Scientist: The target is an ArnR1-like winged helix-turn-helix domain-containing protein from Listeria fleischmannii, or possibly one domain of it. The site spans helices and nearby loops.

Target sequence: MNETNKQCAYQLLMYLDKGSKITISNSKIPRVLNLYPYEAIKSILTTFVHYKFVLESFSTNEASTYYLTKRGNQLINKLNR

Starting nanobody: QVQLVQSGGGLVQAGGSLRLSCAASVRLSDITVMGWYRQAPGKQRELVADIYDDGGTRYADSGKGRFTISRDNAKNTVYLQMNRLKPEDTAVYYCHALGVRYSFELAWGQGTQVTVSS

How do they meet?

Colleague: All structures and binding effects here are computed, not measured. With each chain numbered sequentially, the nanobody's V33, H96 and L98 surround target Y51, while its F104 lies against target A9, L13 and L75. Its D53 and D54 form salt bridges with target K78 and R71, respectively.

Scientist: I'm tempted to drop the nanobody variant G56→V/L106→I. Would that mean missing a better binder?

Colleague: Yes, keep it; it is predicted to bind better. Position 56 in CDR2 only grazes target R71 either way. Position 106 in CDR3 shifts its light contact from target Y51 to M1, and binder Y102 leaves target L79. These contacts don't explain the gain, but both mutations carry forward.

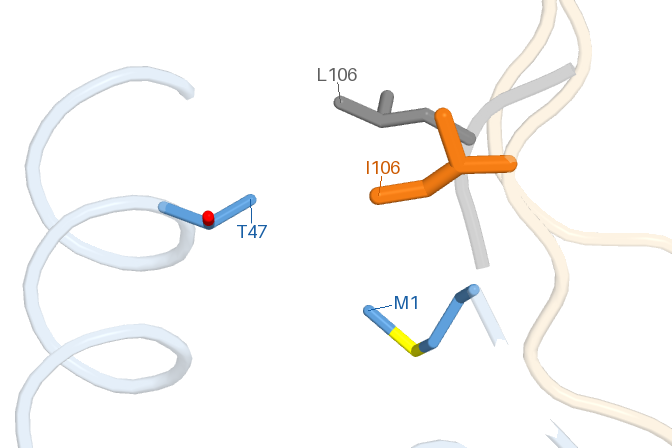
L106→I near target M1 and T47, with the old binder overlaid on the new pose, the old side chain gray, the new one orange and target residues blue. Only one of the repeated predictions is pictured each time, with dashes for its possible hydrogen bonds; the text counts only contacts that most of the models share.

Scientist: How does Y52→S/L98→F compare with the best design so far?

Colleague: Its predicted affinity matches closely, so it isn't adopted. In CDR2, serine loses tyrosine's hydrogen bond to the target Y51 backbone and its packing against R71. F98 covers target Y51 and F53 as leucine does. Target R71 switches its salt bridge from binder D54 to D50, which may help compensate.

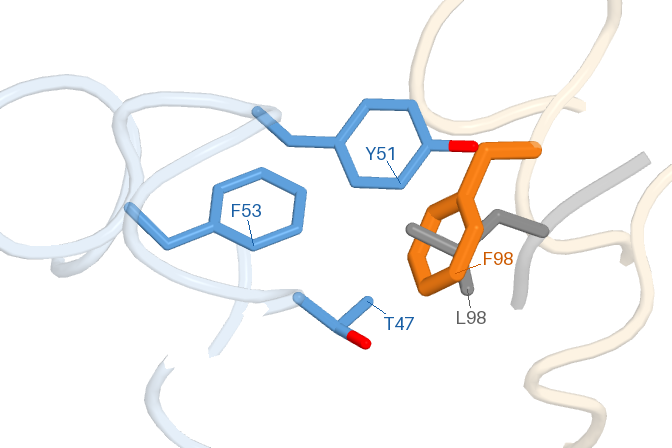
L98→F beside target T47, Y51 and F53.

Scientist: Would D30→E/F104→Y make the binder better?

Colleague: Probably not; predicted binding is far worse, with no reliable placement on the target. Beforehand, D30 in CDR1 just brushes target K78, while F104 nestles among target M1, A9, F48 and L75. A hydroxyl may suit that greasy pocket poorly, though the two mutations aren't separated.

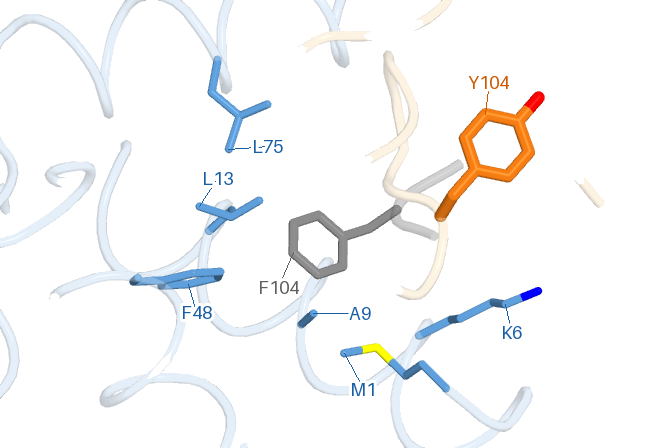
F104→Y overlaid on the earlier pose, among target M1, A9, L13, F48 and L75.

Scientist: Would I miss a better binder by dropping S29→P/D53→R?

Colleague: No, drop it; computed binding falls sharply, and the pose is uncertain. Both original residues hold target K78, S29 through a backbone hydrogen bond and D53 through a salt bridge. Proline could distort CDR1, and arginine could repel the lysine.

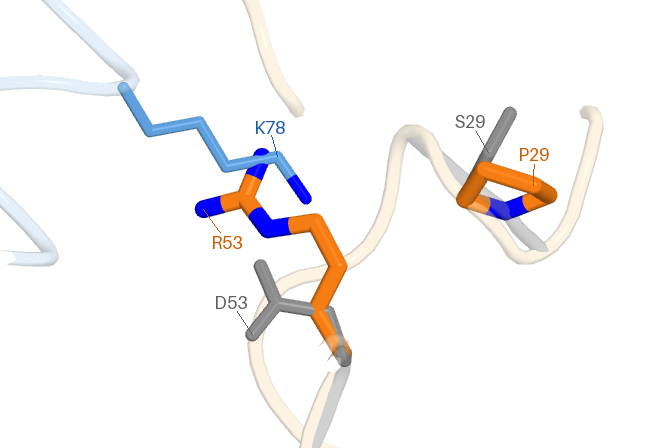
S29→P and D53→R overlaid on the earlier pose beside target K78.

Scientist: How does T32→V compare in affinity with the best design so far?

Colleague: It is predicted to outperform it by a wide margin, and carries forward. In CDR1, threonine rests against target F53, whereas valine also reaches L75 and K78. Replacing a hydroxyl with a methyl at similar size probably suits this nonpolar patch. Binder D30 also gains a salt bridge to target R81, and binder Y37 packs against target H50.

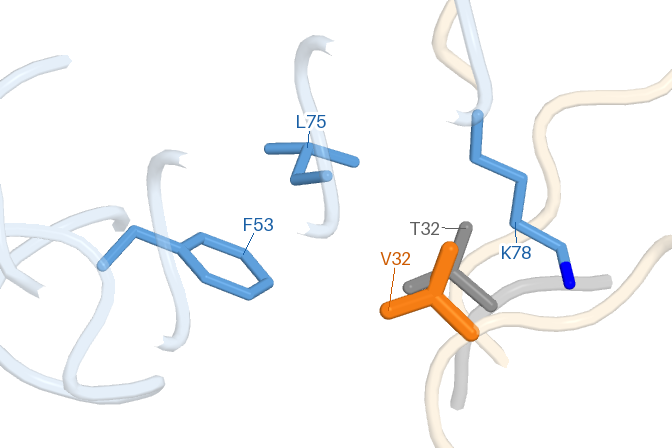
T32→V with target F53, L75 and K78.

Scientist: Would Y102→G improve the binder?

Colleague: Probably not; modelled binding looks unchanged, so tyrosine stays. Neither residue at this CDR3 position keeps a lasting contact with the target, which may be why the ring is dispensable.

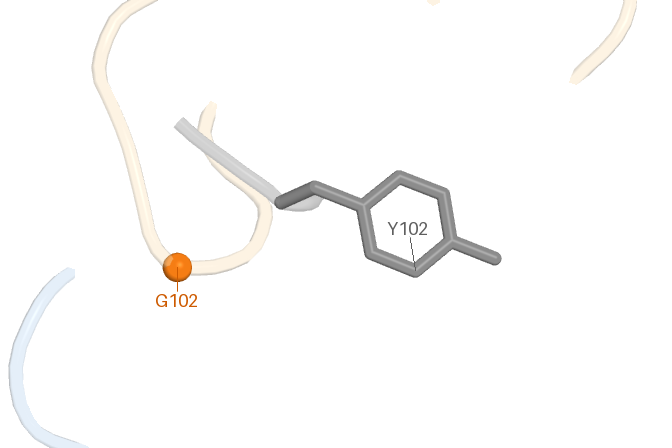
Y102→G, with no target residue close enough to draw.

Scientist: Suppose I leave out L98→Q/V100→Y. Am I losing a better binder?

Colleague: No; binding is expected to decline steeply, and no clear pose emerges. In CDR3, L98 lies against target Y51 and F53, and V100 against target K78 and L79. Glutamine may be too polar for those rings, or tyrosine too bulky for valine's space.

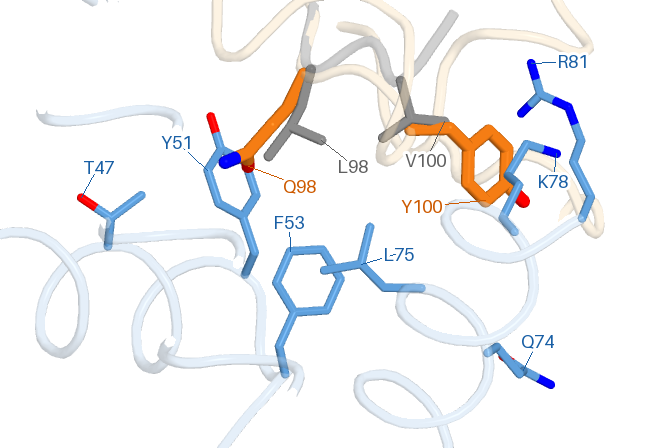
L98→Q and V100→Y overlaid on the earlier pose near target Y51, F53, L75 and K78.

Scientist: How does L98→V measure up to the best design so far?

Colleague: It comes out ahead in predicted affinity and is kept. Valine preserves the packing against target Y51 and F53. Binder V100 gains contact with target L75, and binder F104 with target L13 and L75, so the shorter side chain may let CDR3 settle closer.

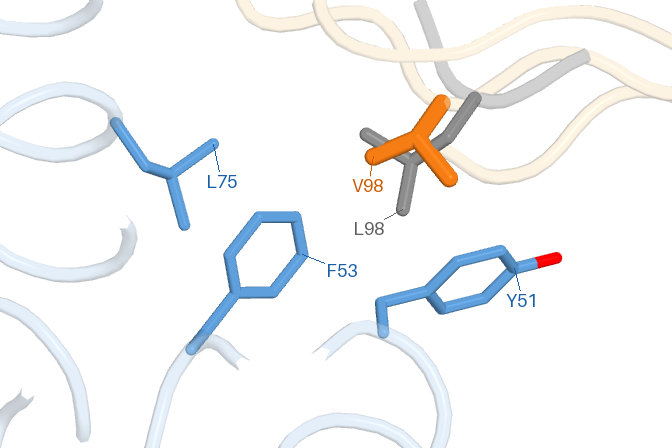
L98→V beside target Y51, F53 and L75.

Scientist: Would I31→Y/I106→R make it better?

Colleague: Probably not; the prediction is far worse. Position 31 loses its faint contact with target K78. I106 packs against target M1 and shares a backbone hydrogen bond with it, whereas arginine merely skims target H50 and Y51. Binder S29 and D30 also lose their bonds to the target, suggesting a wider disturbance that either mutation could cause.

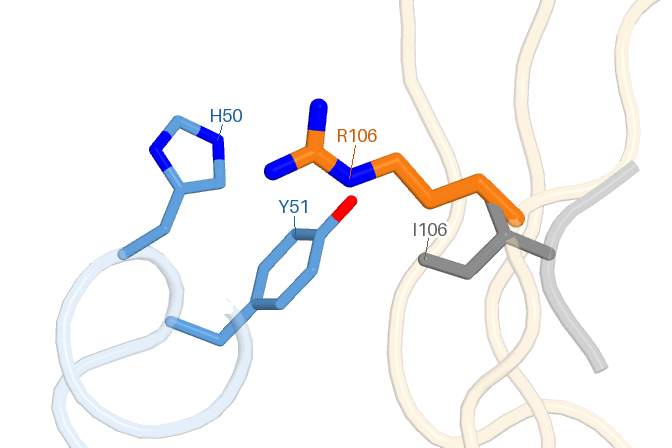
I106→R near target H50 and Y51, with the old binder overlaid on the new pose.

Scientist: Can I drop D54→Q/S103→W without missing an improvement?

Colleague: You can; predicted binding is much weaker. Position 54 trades its salt bridge with target R71 for a hydrogen bond and packing with Q74. S103 lightly touches target K6 and L79, while tryptophan spreads over K6, Q7 and Y10. However, binder F104 loses its packing with target L13, and binder E105 with target K6. The new contacts apparently don't repay the losses.

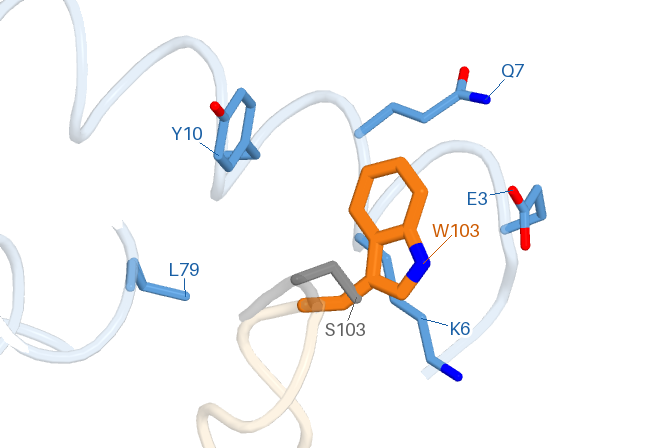
S103→W with target K6, Q7, Y10 and L79.

Scientist: Where does S29→I/D54→Y stand against the best design so far?

Colleague: It falls far short in computed affinity and has no dependable pose. Beforehand, the S29 backbone hydrogen-bonds to target K78 and R81, and D54 pairs with target R71. Losing that charge pair is a plausible cause, though isoleucine may contribute.

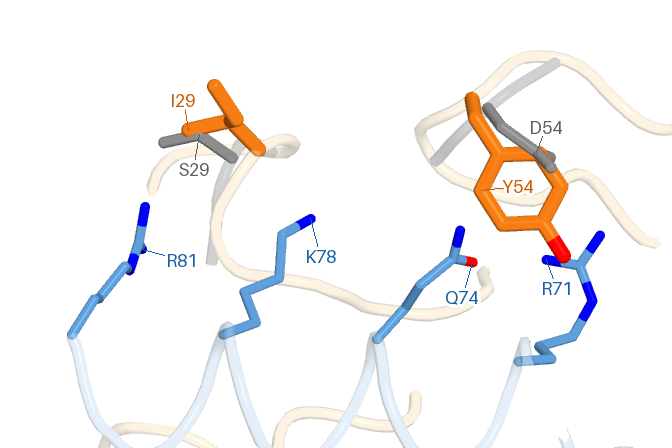
S29→I and D54→Y overlaid on the earlier pose near target R71, Q74, K78 and R81.

Scientist: Would H96→R/I106→L help?

Colleague: Probably, yes; predicted binding improves, and both carry forward. H96 in CDR3 hydrogen-bonds and packs with target Y51, which arginine only grazes. Position 106, back to leucine, loses its backbone bond to target M1 but packs against both M1 and T47. That packing may help, but the contacts don't fully explain the gain, especially as binder R58 now sits near the like-charged target K52.

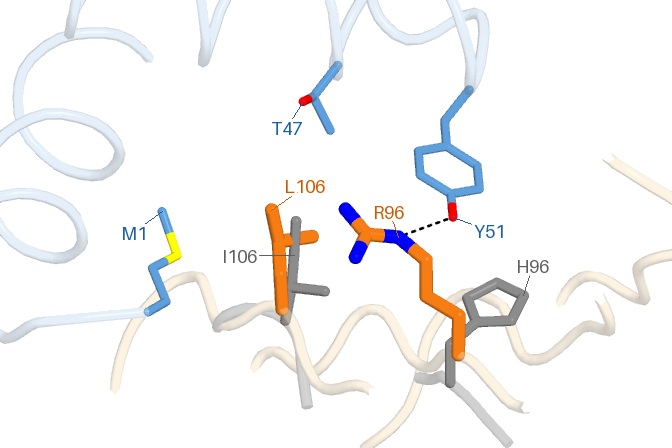
H96→R and I106→L with target M1, T47 and Y51.

Scientist: I'm tempted to drop Y52→L/F104→I. Would I miss a better binder?

Colleague: No; modelled binding declines greatly, and the placement is unreliable. Y52 leans on target R71 and hydrogen-bonds to the target Y51 backbone, a bond leucine's side chain cannot make. F104 fills the pocket of target M1, A9, L13, F48 and L75. Since an earlier variant tolerates serine at 52, I suspect isoleucine's fit, though it isn't isolated.

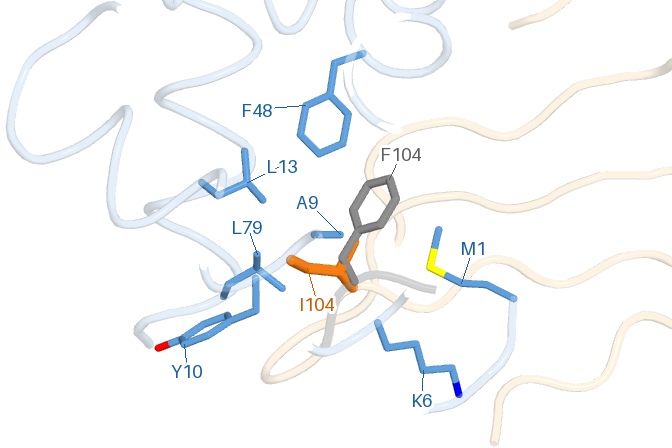
F104→I among target M1, A9, L13 and F48.

Scientist: How does D54→G compare with the best design so far?

Colleague: It falls well short in predicted affinity, without a convincing pose. Glycine removes the carboxylate that pairs with target R71 and may loosen CDR2. As a single mutation, it points directly to the aspartate's importance.

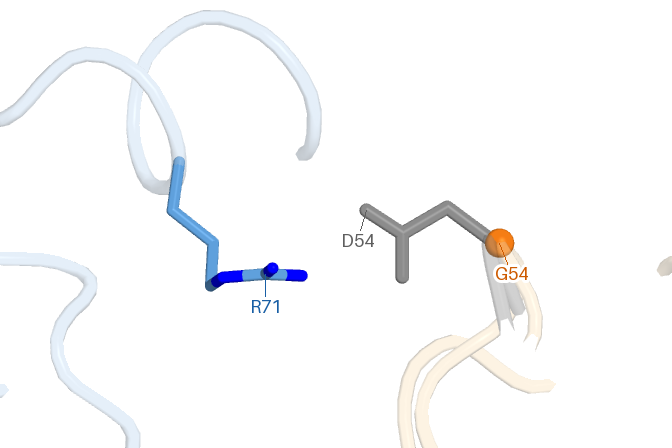
D54→G overlaid on the earlier pose beside target R71.

Scientist: Would F104→H make a better binder?

Colleague: Probably not; computed binding is far worse, and the complex is poorly defined. Histidine keeps an aromatic ring but is smaller and more polar, so it probably cannot replace phenylalanine against target M1, A9, L13, F48 and L75.

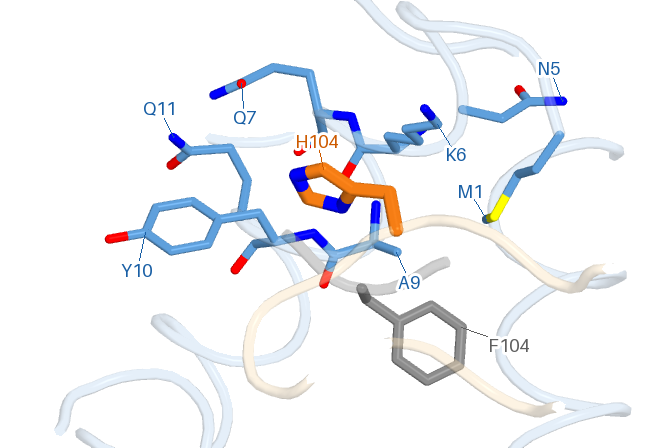
F104→H overlaid on the earlier pose near target M1, K6, A9 and Y10.

Scientist: Would dropping V32→T cost me a better binder?

Colleague: No; predicted binding drops heavily, with no trustworthy pose. This reversal puts a hydroxyl back where valine meets target F53 and L75, supporting the idea that this patch prefers a nonpolar partner.

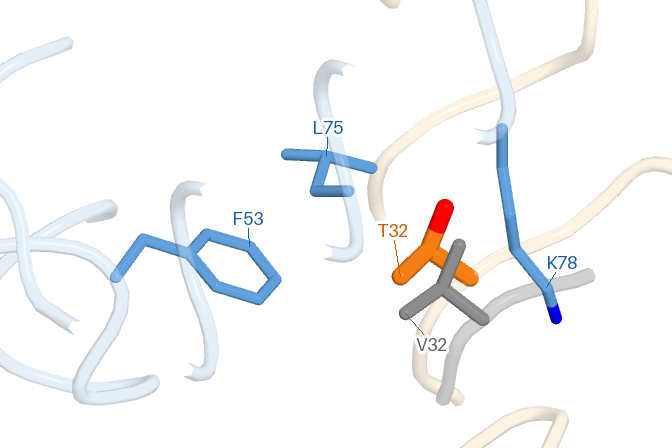
V32→T with target F53, L75 and K78.

Scientist: I'd like to know how R58→L compares with the best design so far.

Colleague: Its expected affinity is far lower, and its position on the target is unresolved. R58 in CDR2 hydrogen-bonds to the target H50 backbone. Leucine removes the like charge near target K52 but cannot supply that bond, which seems to matter more.

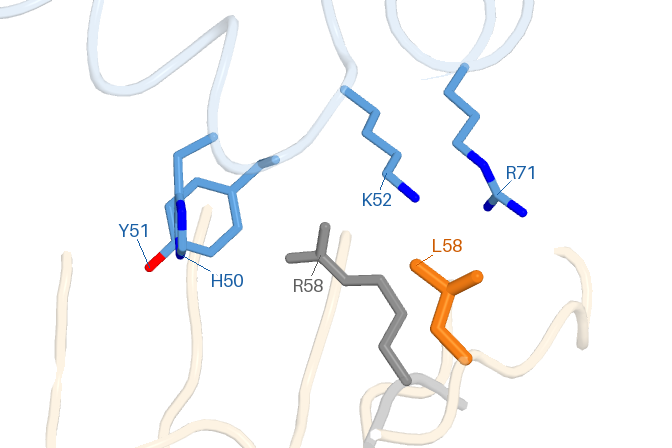
R58→L near target H50, Y51, K52 and R71.

Scientist: Would D54→T improve binding?

Colleague: Probably not; it is predicted to be far worse, with no settled pose. Threonine can hydrogen-bond but cannot replace aspartate's salt bridge to target R71, so polarity alone seems insufficient.

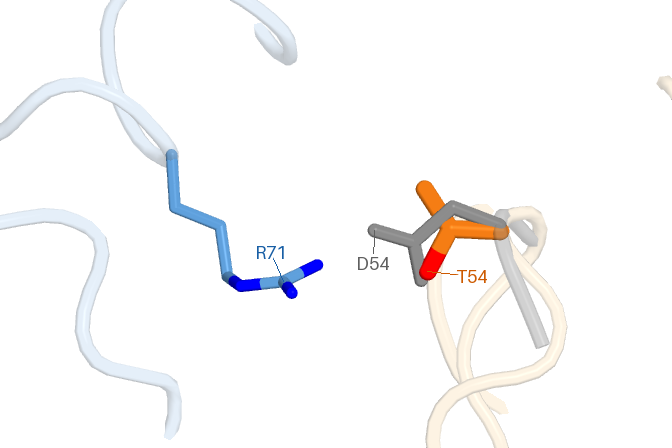
D54→T overlaid on the earlier pose beside target R71.

Scientist: If I drop R96→L/S103→A, do I miss a better binder?

Colleague: No, drop it; predicted binding declines. Position 96 grazes target Y51 either way, and position 103 keeps a light contact with target L79 but loses K6. Elsewhere, binder D30 loses its salt bridge to target R81, and binder Y37 and V98 lose packing with target H50 and F53, respectively. The harm may therefore be indirect.

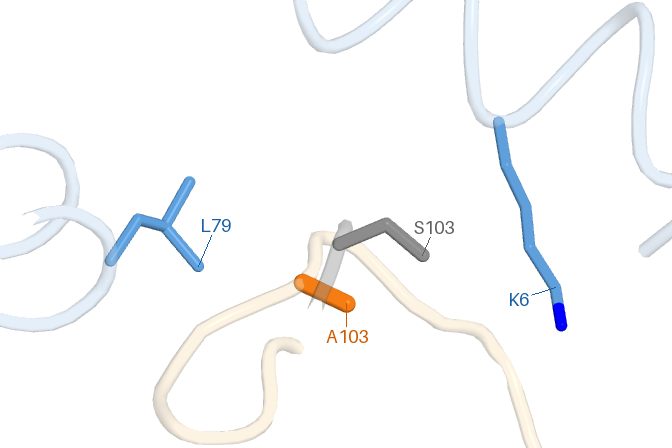
S103→A with target K6 and L79.

Scientist: Which design comes out best overall?

Colleague: The one carrying T32→V/G56→V/H96→R/L98→V. It is predicted to bind far better than the start, with a confidently modelled interface.

Its sequence: QVQLVQSGGGLVQAGGSLRLSCAASVRLSDIVVMGWYRQAPGKQRELVADIYDDGVTRYADSGKGRFTISRDNAKNTVYLQMNRLKPEDTAVYYCRAVGVRYSFELAWGQGTQVTVSS

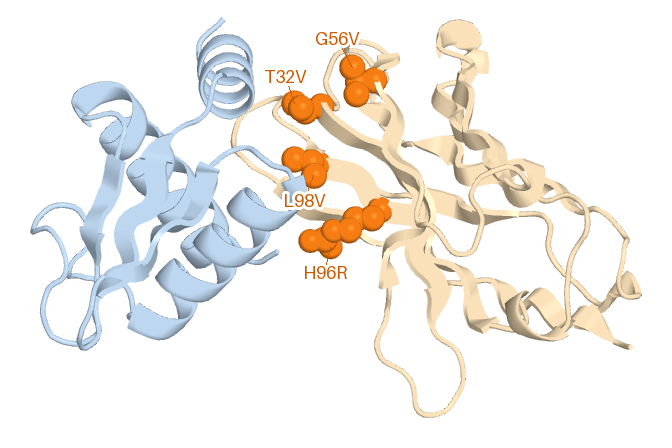
The whole final complex, with the target pale blue, the binder pale orange and side chains that differ from the start as orange spheres.

Scientist: So what does this target want from a binder?

Colleague: The predictions favor a closely fitted nonpolar core. That means valine at binder 32 against target F53 and L75, a compact valine at 98 against target Y51 and F53, and phenylalanine at 104 in the pocket around target A9, L13 and F48. Single mutations support each choice. Binder V100 and L106 extend the packing, though their contributions, like those of V56 and R96, are never isolated.

Around that core, the predictions favor aspartate at binder 54 facing target R71, and arginine at 58 bonding to the target H50 backbone. The binder's acidic D30, D53 and E105 also pair with target R81, K78 and K6, respectively, with less direct evidence of their value. The predictions argue against adding polarity at binder 32 or 104, removing the charge at 54, or giving up the hydrogen bond at 58.